User: The target is a DUF3782 domain-containing protein from Cyanophyceae: MEPAVLRLFQEKGIDVKEVYPRARTKRQGFAMEIDILAVDDTELVLVECKSRLSKDDVDEFVEKLTRFKDSFPHYRNFKAYGSVAGIEINEGIDRYAYRQGLFVIKPSGEGVAIANDDDFQPTAW

The starting binder is an antibody Fv: VH: QVQLVQSGAEVKKPGASVKVSCKASGYTFLAHDIHWVRQAPGQGLEWVGWIYPLLGLPFYAQKFRGRVTMTRDTSISTAYMELSRLRSDDTAVYYCARLPSSKYDPDDFFGPWGRGTLVTVSS VL: QAVLTQPPSVSGAPGQRVTISCTGSSSNNLGDYDVHWYQQLPGTAPKLLIYEDNKRASGVPDRFSGSKSGTSASLAITGLQAEDEADYYCQSGGDQYNPVVFGGGTQLTVL

The two are predicted to dock like this:
């Protein structure tokens, strides 16, 4: 059975096929950990997961996105997108993440859904 | 105060499936991975996989891919592991366990553990 | 494929010191990630004993200690007691395909 998170992004036109939890590098000066990395041959999504998502969390994640290809140089030619996921995401913080070009994943019924509307255009990093 | 309460022992025939449950309490269920580890009689511990409840995102050890399915029911704070096409060498105690970090970290340790669920597969 | 190797058994008399080794089989798991140790008494779930290479879990006596050097880790038990008779497992991070690795386990016999 395909992981639900892959299906969420595929439905948004990002055809990711593999999921790597806690992708990390310990290279000196470039250490980085990624909660969830969803990948295909040409594009990928970094997913940052928090129980309660704050503005500072979003800002830190955007900084991580700007440094991602320096820490993982074999993805240099991929289209890289970002997403946040949280149990508690206040309306203001989800709108803030939206304006930063991030997907927002929230609990929905028994599962999760991408909360971004059809007008959303994700930022590539 | 974190507790993981597992379903009772199961006896199955080869070729059947089994679904073990793990009900969590004392913490925010959606926030923490639930891991599954098994132990055949007289053998060591073997990691089966995990599920991240917020996303419903499982990750399976390579050995079990294609036979294991991990799910959860967020309304009752319960994780499930289903193993299909059972063989006699699937006889084991199946533990659920949690880590201190909210999400998987390769530097993390296991605890607390459920008491385990004995699954016996016999002809 | 990442493997953590432990001796299948060790033994010691009461009051003695024993050590249990945990050795990585490749260049990647013990040098990259913390090593943890579990005690398992018969018929029970594993219990955390040592975490993050050398830190004792709550309630664990100071006669238990852990260390790590390079690709090898060690659990030491001093002042061996009869209740220490158990199975012991090391555990560490693995690779992106099998991210959790347990050692094969060591049966400790006292006397």
């Amino acid at each position: 059975m395909e992981p639900a998170v892959l299906r969420l992004f595929q439905e948004k036109g990002i055809d990711v096929k593999e999921v790597y939890p806690r992708a990390r590098t310990k290279r000196q000066g470039f250490a980085m950990e990624i909660d969830i990395l969803a990948v295909d041959d040409t594009e990928l999504v970094l997913v940052e997961c928090k129980s309660r998502l704050s503005k500072d969390d979003v800002d830190e994640f955007v900084e991580k996105l700007t440094r991602f290809k320096d820490s993982f140089p074999h993805y240099r030619n991929f289209k890289a997108y970002g997403s946040v996921a949280g149990i508690e995401i206040n309306e203001g913080i989800d709108r803030y993440a939206y304006r930063q070009g991030l997907f927002v994943i929230k609990p929905s019924g028994e599962g999760v859904a991408i909360a971004n509307d059809d007008d959303f255009q994700p930022t590539a990093w | 105060q974190v507790q993981l309460v597992q379903s009772g022992a199961e006896v199955k025939k080869p070729g059947a499936s089994v679904k073990v449950s793990c009900k969590a309490s004392g913490y925010t269920f959606l926030a923490h991975d639930i891991h599954w580890v098994r132990q055949a009689p007289g053998q060591g511990l073997e990691w089966v996989g995990w599920i991240y409840p917020l996303l419903g995102l499982p990750f399976y050890a390579q050995k079990f891919r294609g036979r294991v399915t991990m799910t959860r029911d967020t309304s009752i704070s319960t994780a499930y592991m289903e193993l299909s096409r059972l063989r006699s060498d699937d006889t084991a105690v199946y533990y659920c366990a949690r880590l201190p970090s909210s999400k998987y970290d390769p530097d993390d340790f296991f605890g607390p553990w459920g008491r385990g669920t004995l699954v016996t597969v016999s002809s | 494929q990442a493997v953590l190797t432990q001796p299948p058994s060790v033994s010691g008399a009461p009051g003695q010191r024993v050590t249990i080794s945990c050795t990585g089989s490749s260049s990647n798991n013990l040098g990259d990630y913390d090593v943890h140790w579990y005690q398992q008494l018969p018929g029970t779930a594993p219990k955390l004993l040592i975490y993050e290479d050398n830190k004792r879990a709550s309630g664990v006596p100071d006669r238990f200690s852990g260390s790590k050097s390079g690709t090898s880790a060690s659990l030491a038990i001093t002042g061996l007691q009869a209740e220490d008779e158990a199975d012991y497992y090391c555990q560490s991070g693995g690779d992106q395909y099998n991210p959790v690795v347990f050692g094969g386990g060591t049966q400790l016999t006292v006397l």

Where is the site?

Advisor: It spans target strand residues such as Val19, Ile36, Cys49 and Val112, and loop residues such as Arg22, Lys26 and Asp35. The starting antibody has no reliably predicted placement. Every structure and binding effect described here is computed, not measured. Numbering runs sequentially along each chain, and antibody residues are marked heavy or light.

User: What does heavy Leu57→Trp do?

Advisor: It scores below the start, which remains the working design. Neither version of this CDR-H2 residue yields a dependable pose, so contacts cannot explain why.

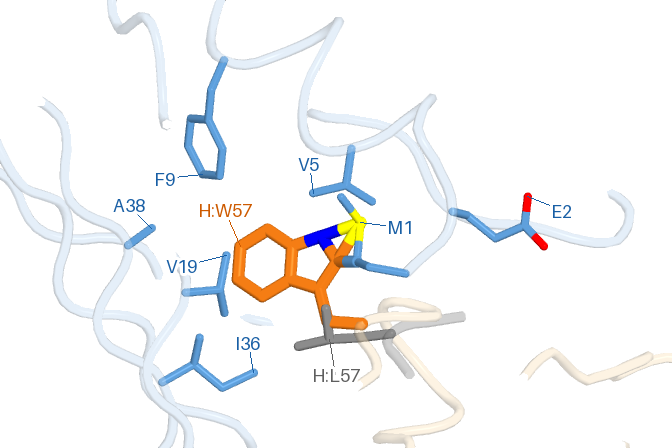
Heavy Leu57→Trp, old side chain gray and new orange, with target Val5, Val19 and Ile36 in blue. Here and below, any dashes link polar atoms that lie close in one sampled model; only those that persist from model to model count as bonds in the text.

User: And heavy Tyr104→Arg?

Advisor: Predicted affinity increases, and the change is kept. The antibody now takes a defined position, with this CDR-H3 residue hydrogen-bonded to target Ser51, backbone to backbone. That bond needs no particular side chain, so arginine may help indirectly, perhaps through attraction to nearby target Asp35.

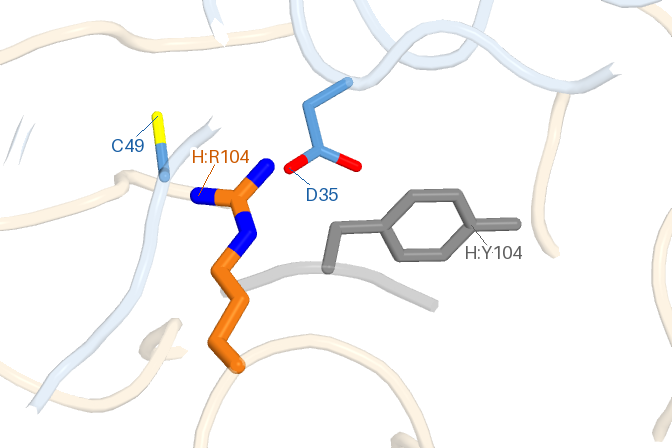
Heavy Tyr104→Arg near target Asp35 and Cys49, with the old binder overlaid on the new pose.

User: What about light Gln96→Arg?

Advisor: It comes out behind in the prediction and is dropped. Neither side chain at this CDR-L3 position holds a target contact. Heavy Lys103 gains one with target Asp35, but that leaves the decline unexplained.

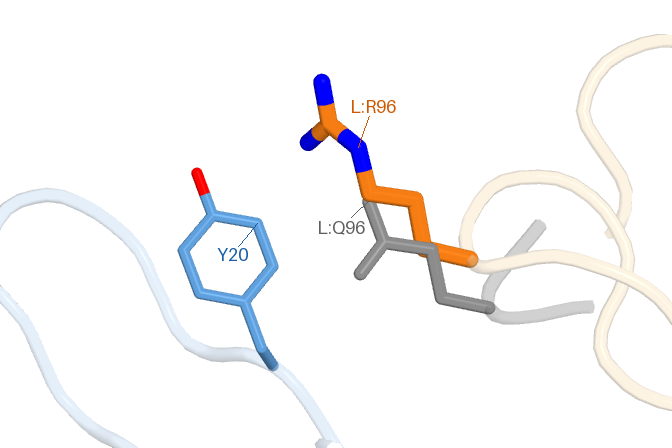
Light Gln96→Arg with target Tyr20.

User: Heavy Leu55→Val together with heavy Leu57→Tyr?

Advisor: This mutant scores far below the working design. In CDR-H2, heavy Leu55 rests against target Val112, and heavy Leu57 against target Pro3, Val19 and Ile36. With both replaced, the pose becomes uncertain. Valine may be too short and tyrosine too bulky for these nonpolar surfaces, though either could be responsible.

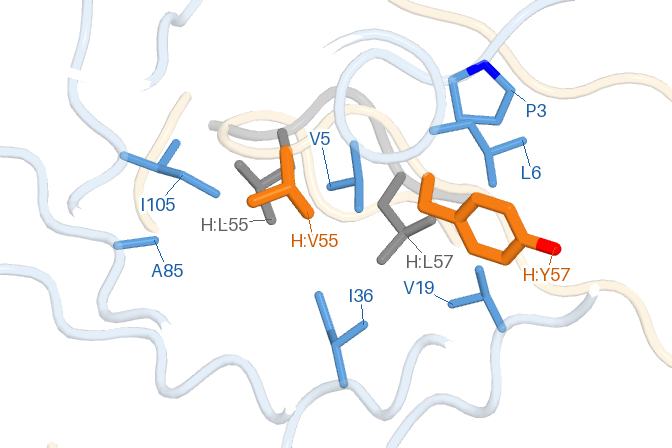
Heavy Leu55→Val and Leu57→Tyr among target Pro3, Val19, Ile36 and Ile105.

User: Heavy Leu54→Ile with heavy Phe59→Arg?

Advisor: The pair is predicted to be very damaging. Heavy Leu54 lies against target Ile87, Pro107 and Val112, and heavy Phe59 covers target Pro21, whereas the mutant cannot be placed reliably. Branching nearer the backbone, or a charge replacing a ring, could spoil this hydrophobic fit.

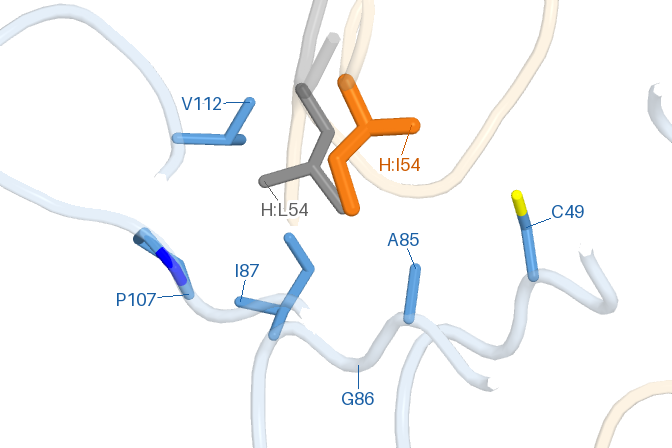
Heavy Leu54→Ile beside target Ile87, Pro107 and Val112.

User: How does heavy Asp33→Thr fare?

Advisor: Predicted affinity decreases sharply. The CDR-H1 aspartate forms a salt bridge with target Arg22, which neutral threonine cannot replace, and no convincing pose remains. The charge pair plausibly helps orient this design.

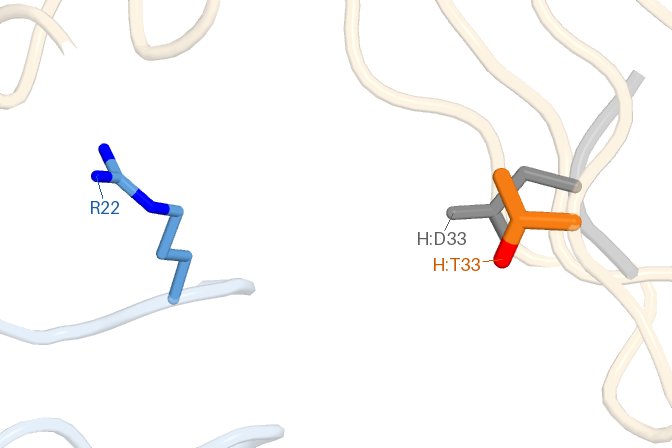
Heavy Asp33→Thr with target Arg22.

User: And heavy Leu54→Phe?

Advisor: It scores far above the working design and takes its place. Phenylalanine keeps leucine's contacts with target Ile87, Pro107 and Val112, and also reaches target Ala85, Gly86 and Lys106. The broad, flat ring appears to fill a largely nonpolar patch that leucine only partly covers.

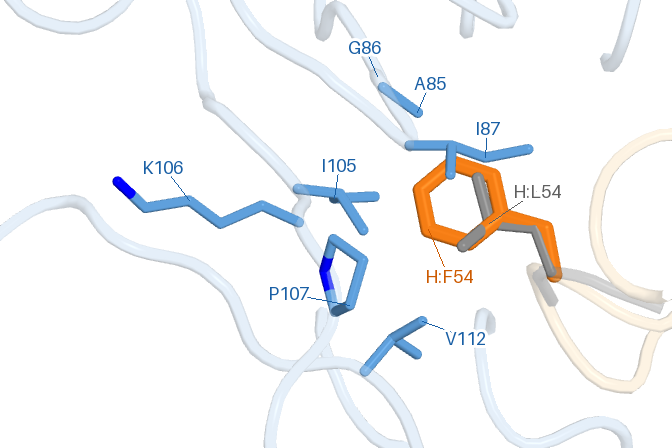
Heavy Leu54→Phe among target Ala85, Gly86, Ile87, Lys106, Pro107 and Val112.

User: Heavy Tyr52→Leu plus heavy Lys103→Ala?

Advisor: They come out far behind in the prediction. Heavy Tyr52 in CDR-H2 sits against target Cys49, while heavy Lys103 in CDR-H3 grazes target Arg22 and Glu33. Neither replacement maintains a contact. Losing the aromatic packing is a plausible cause, but the two effects are not separated.

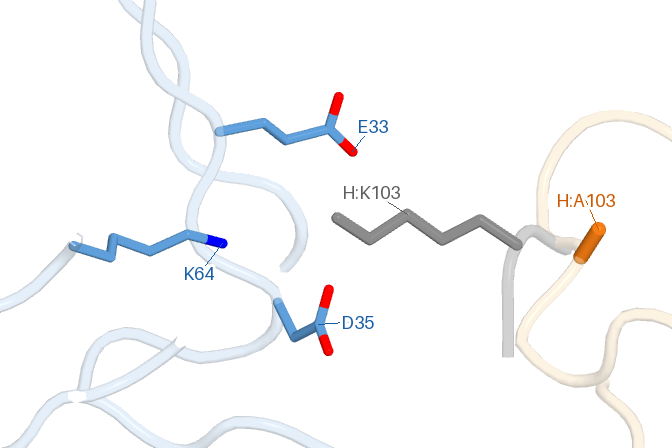
Heavy Lys103→Ala with target Glu33, Asp35 and Lys64.

User: What does light Gln96→Arg do on this background?

Advisor: It scores about level and is not adopted. Again, neither residue steadily engages the target, and heavy Lys103 gains contact with target Asp35 without evident benefit.

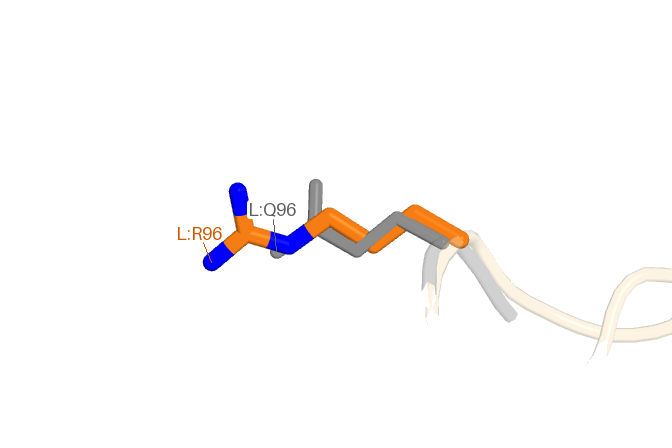
Light Gln96→Arg, with no target residue near enough to draw.

User: Heavy Trp50→Arg?

Advisor: Predicted affinity decreases. This CDR-H2 tryptophan has no persistent target contact here, and arginine only brushes target Pro21, so contacts say little. The large ring might support the neighboring antibody loops.

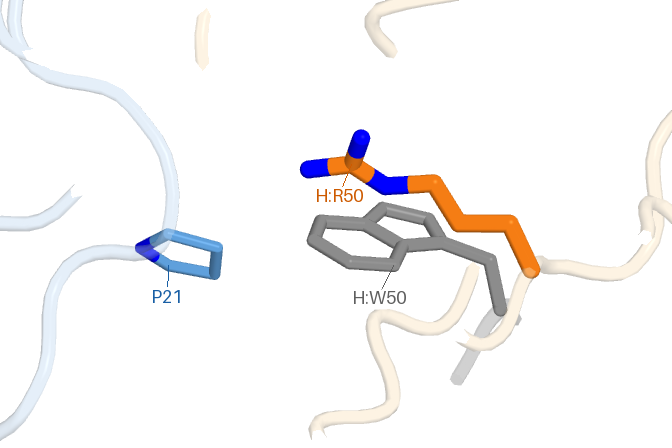
Heavy Trp50→Arg near target Pro21.

User: Heavy Asp105→His with light Tyr33→Ser?

Advisor: The pair is predicted to be tolerated, with no clear gain, and is not kept. In CDR-H3, heavy Asp105's faint contact with target Ser51 disappears. In CDR-L1, light Tyr33 lies against target Arg24, whereas serine merely skims target Lys26. A new hydrogen bond from heavy Ser102 to target Glu33 may offset the losses.

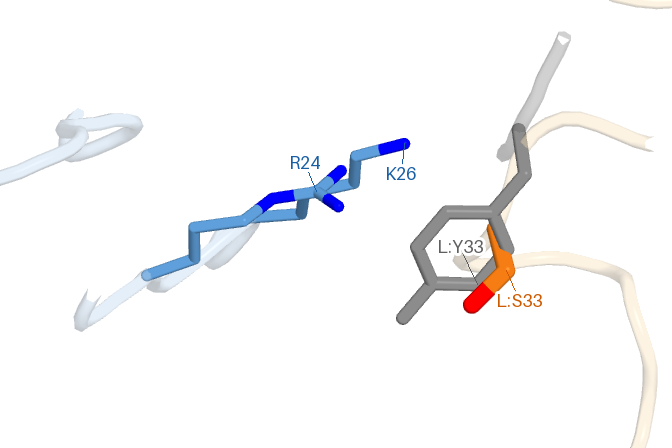
Light Tyr33→Ser with target Arg24 and Lys26.

User: What about heavy Lys103→Arg?

Advisor: Predicted affinity is essentially unchanged, so lysine stays. It has only glancing contacts with target Arg22 and Glu33. Arginine preserves the positive charge but brings it close to target Arg22, a pairing that offers no obvious advantage.

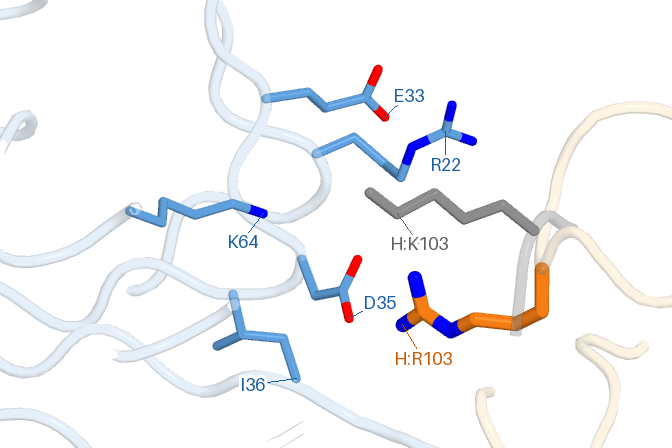
Heavy Lys103→Arg near target Arg22, Glu33 and Asp35.

User: Heavy Phe54→Leu and light Tyr33→Asn?

Advisor: The mutant scores below the working design. Leucine gives up target Ala85, Gly86 and Lys106, asparagine loses target Arg24, and light Asp32 stops packing against target Lys26. Heavy Thr28, Leu30 and Lys103 gain contacts with target Ile87, Pro107 and Lys50 respectively, apparently too little to compensate. The earlier single change at heavy 54 suggests that losing phenylalanine contributes.

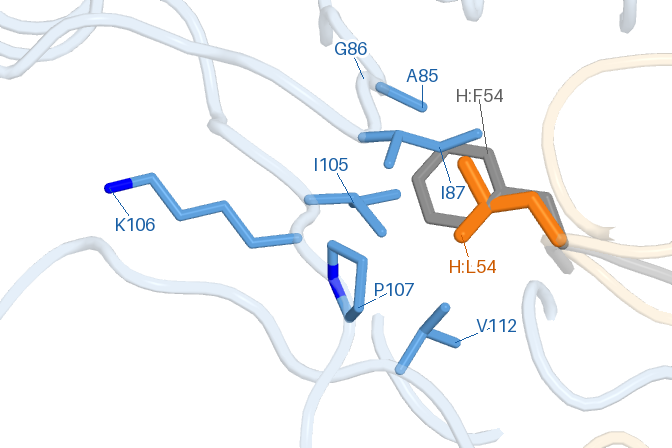
Heavy Phe54→Leu among target Ala85, Ile87, Pro107 and Val112.

User: Heavy Gly56→Asp with light Tyr33→Phe?

Advisor: Together they are predicted to be advantageous, and both carry forward. Heavy 56 in CDR-H2 has no lasting target contact before or after, and light Phe33 lies against target Arg24 as tyrosine does. Heavy Thr74 loses a hydrogen bond to the backbone of target Glu110. These contacts do not explain the gain, and neither change can be credited alone.

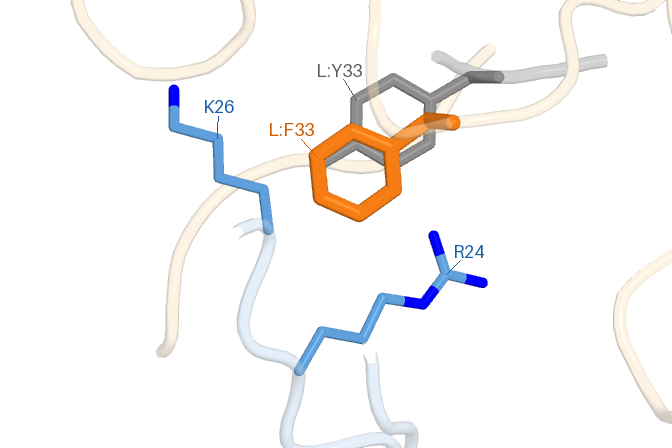
Light Tyr33→Phe beside target Arg24 and Lys26.

User: Heavy Lys103→Asp and light Asp32→Lys?

Advisor: Predicted affinity decreases greatly. Light Asp32 in CDR-L1 forms a salt bridge with target Lys26; lysine keeps the packing and adds a backbone hydrogen bond, but puts like charges together. Heavy 103 shifts from grazing target Lys50 to grazing target Arg22, and heavy Arg104 loses its salt bridge with target Asp35. The lost charge pairs probably outweigh new hydrogen bonds from heavy Ser75 to target Glu110 and heavy Asp105 to target Ser51.

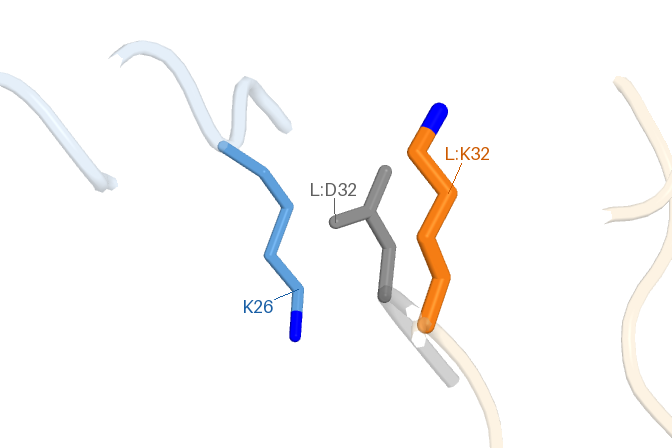
Light Asp32→Lys with target Lys26.

User: And light Gln96→Arg in the present working design?

Advisor: It comes out about even in the prediction, so glutamine stays. Glutamine now rests against target Tyr20, while arginine hardly reaches it, suggesting that this contact matters little.

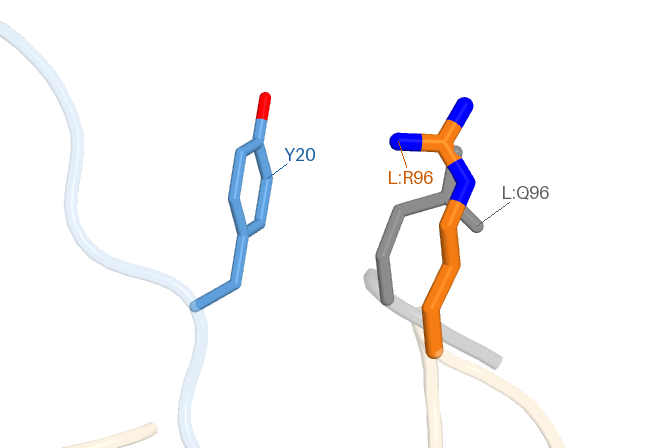
Light Gln96→Arg beside target Tyr20.

User: Which design is best overall?

Advisor: The one with heavy Leu54→Phe, Gly56→Asp and Tyr104→Arg, plus light Tyr33→Phe. It scores far above the start and has a confidently predicted interface.

Its sequence is: VH: QVQLVQSGAEVKKPGASVKVSCKASGYTFLAHDIHWVRQAPGQGLEWVGWIYPFLDLPFYAQKFRGRVTMTRDTSISTAYMELSRLRSDDTAVYYCARLPSSKRDPDDFFGPWGRGTLVTVSS VL: QAVLTQPPSVSGAPGQRVTISCTGSSSNNLGDFDVHWYQQLPGTAPKLLIYEDNKRASGVPDRFSGSKSGTSASLAITGLQAEDEADYYCQSGGDQYNPVVFGGGTQLTVL

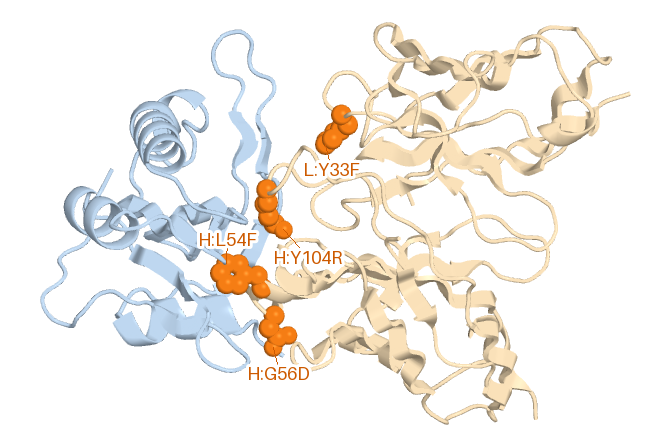
The final complex, target pale blue and binder pale orange, with side chains that differ from the start as orange spheres.

User: What does this target want from a binder?

Advisor: The predictions favor a hydrophobic CDR-H2. The clearest preference is phenylalanine at heavy 54, against target Ala85 to Ile87, Pro107 and Val112. Leucines at heavy 55 and 57 cover target Val112 and the patch around target Val19 and Ile36, while aromatic heavy Trp50, Tyr52 and Phe59 meet target Pro21 and Cys49.

Around that core, they favor complementary charges: heavy Arg104 facing target Asp35, light Asp32 facing target Lys26, and heavy Asp33, although its bridge to target Arg22 appears in an earlier design rather than the final one. A ring at light 33 suits target Arg24 but seems dispensable, and arginine at light 96 or heavy 103 adds nothing.

They argue against putting charge on the CDR-H2 aromatics, trimming those rings, reshaping the two leucines or breaking the salt bridges, though much of that evidence comes from paired changes.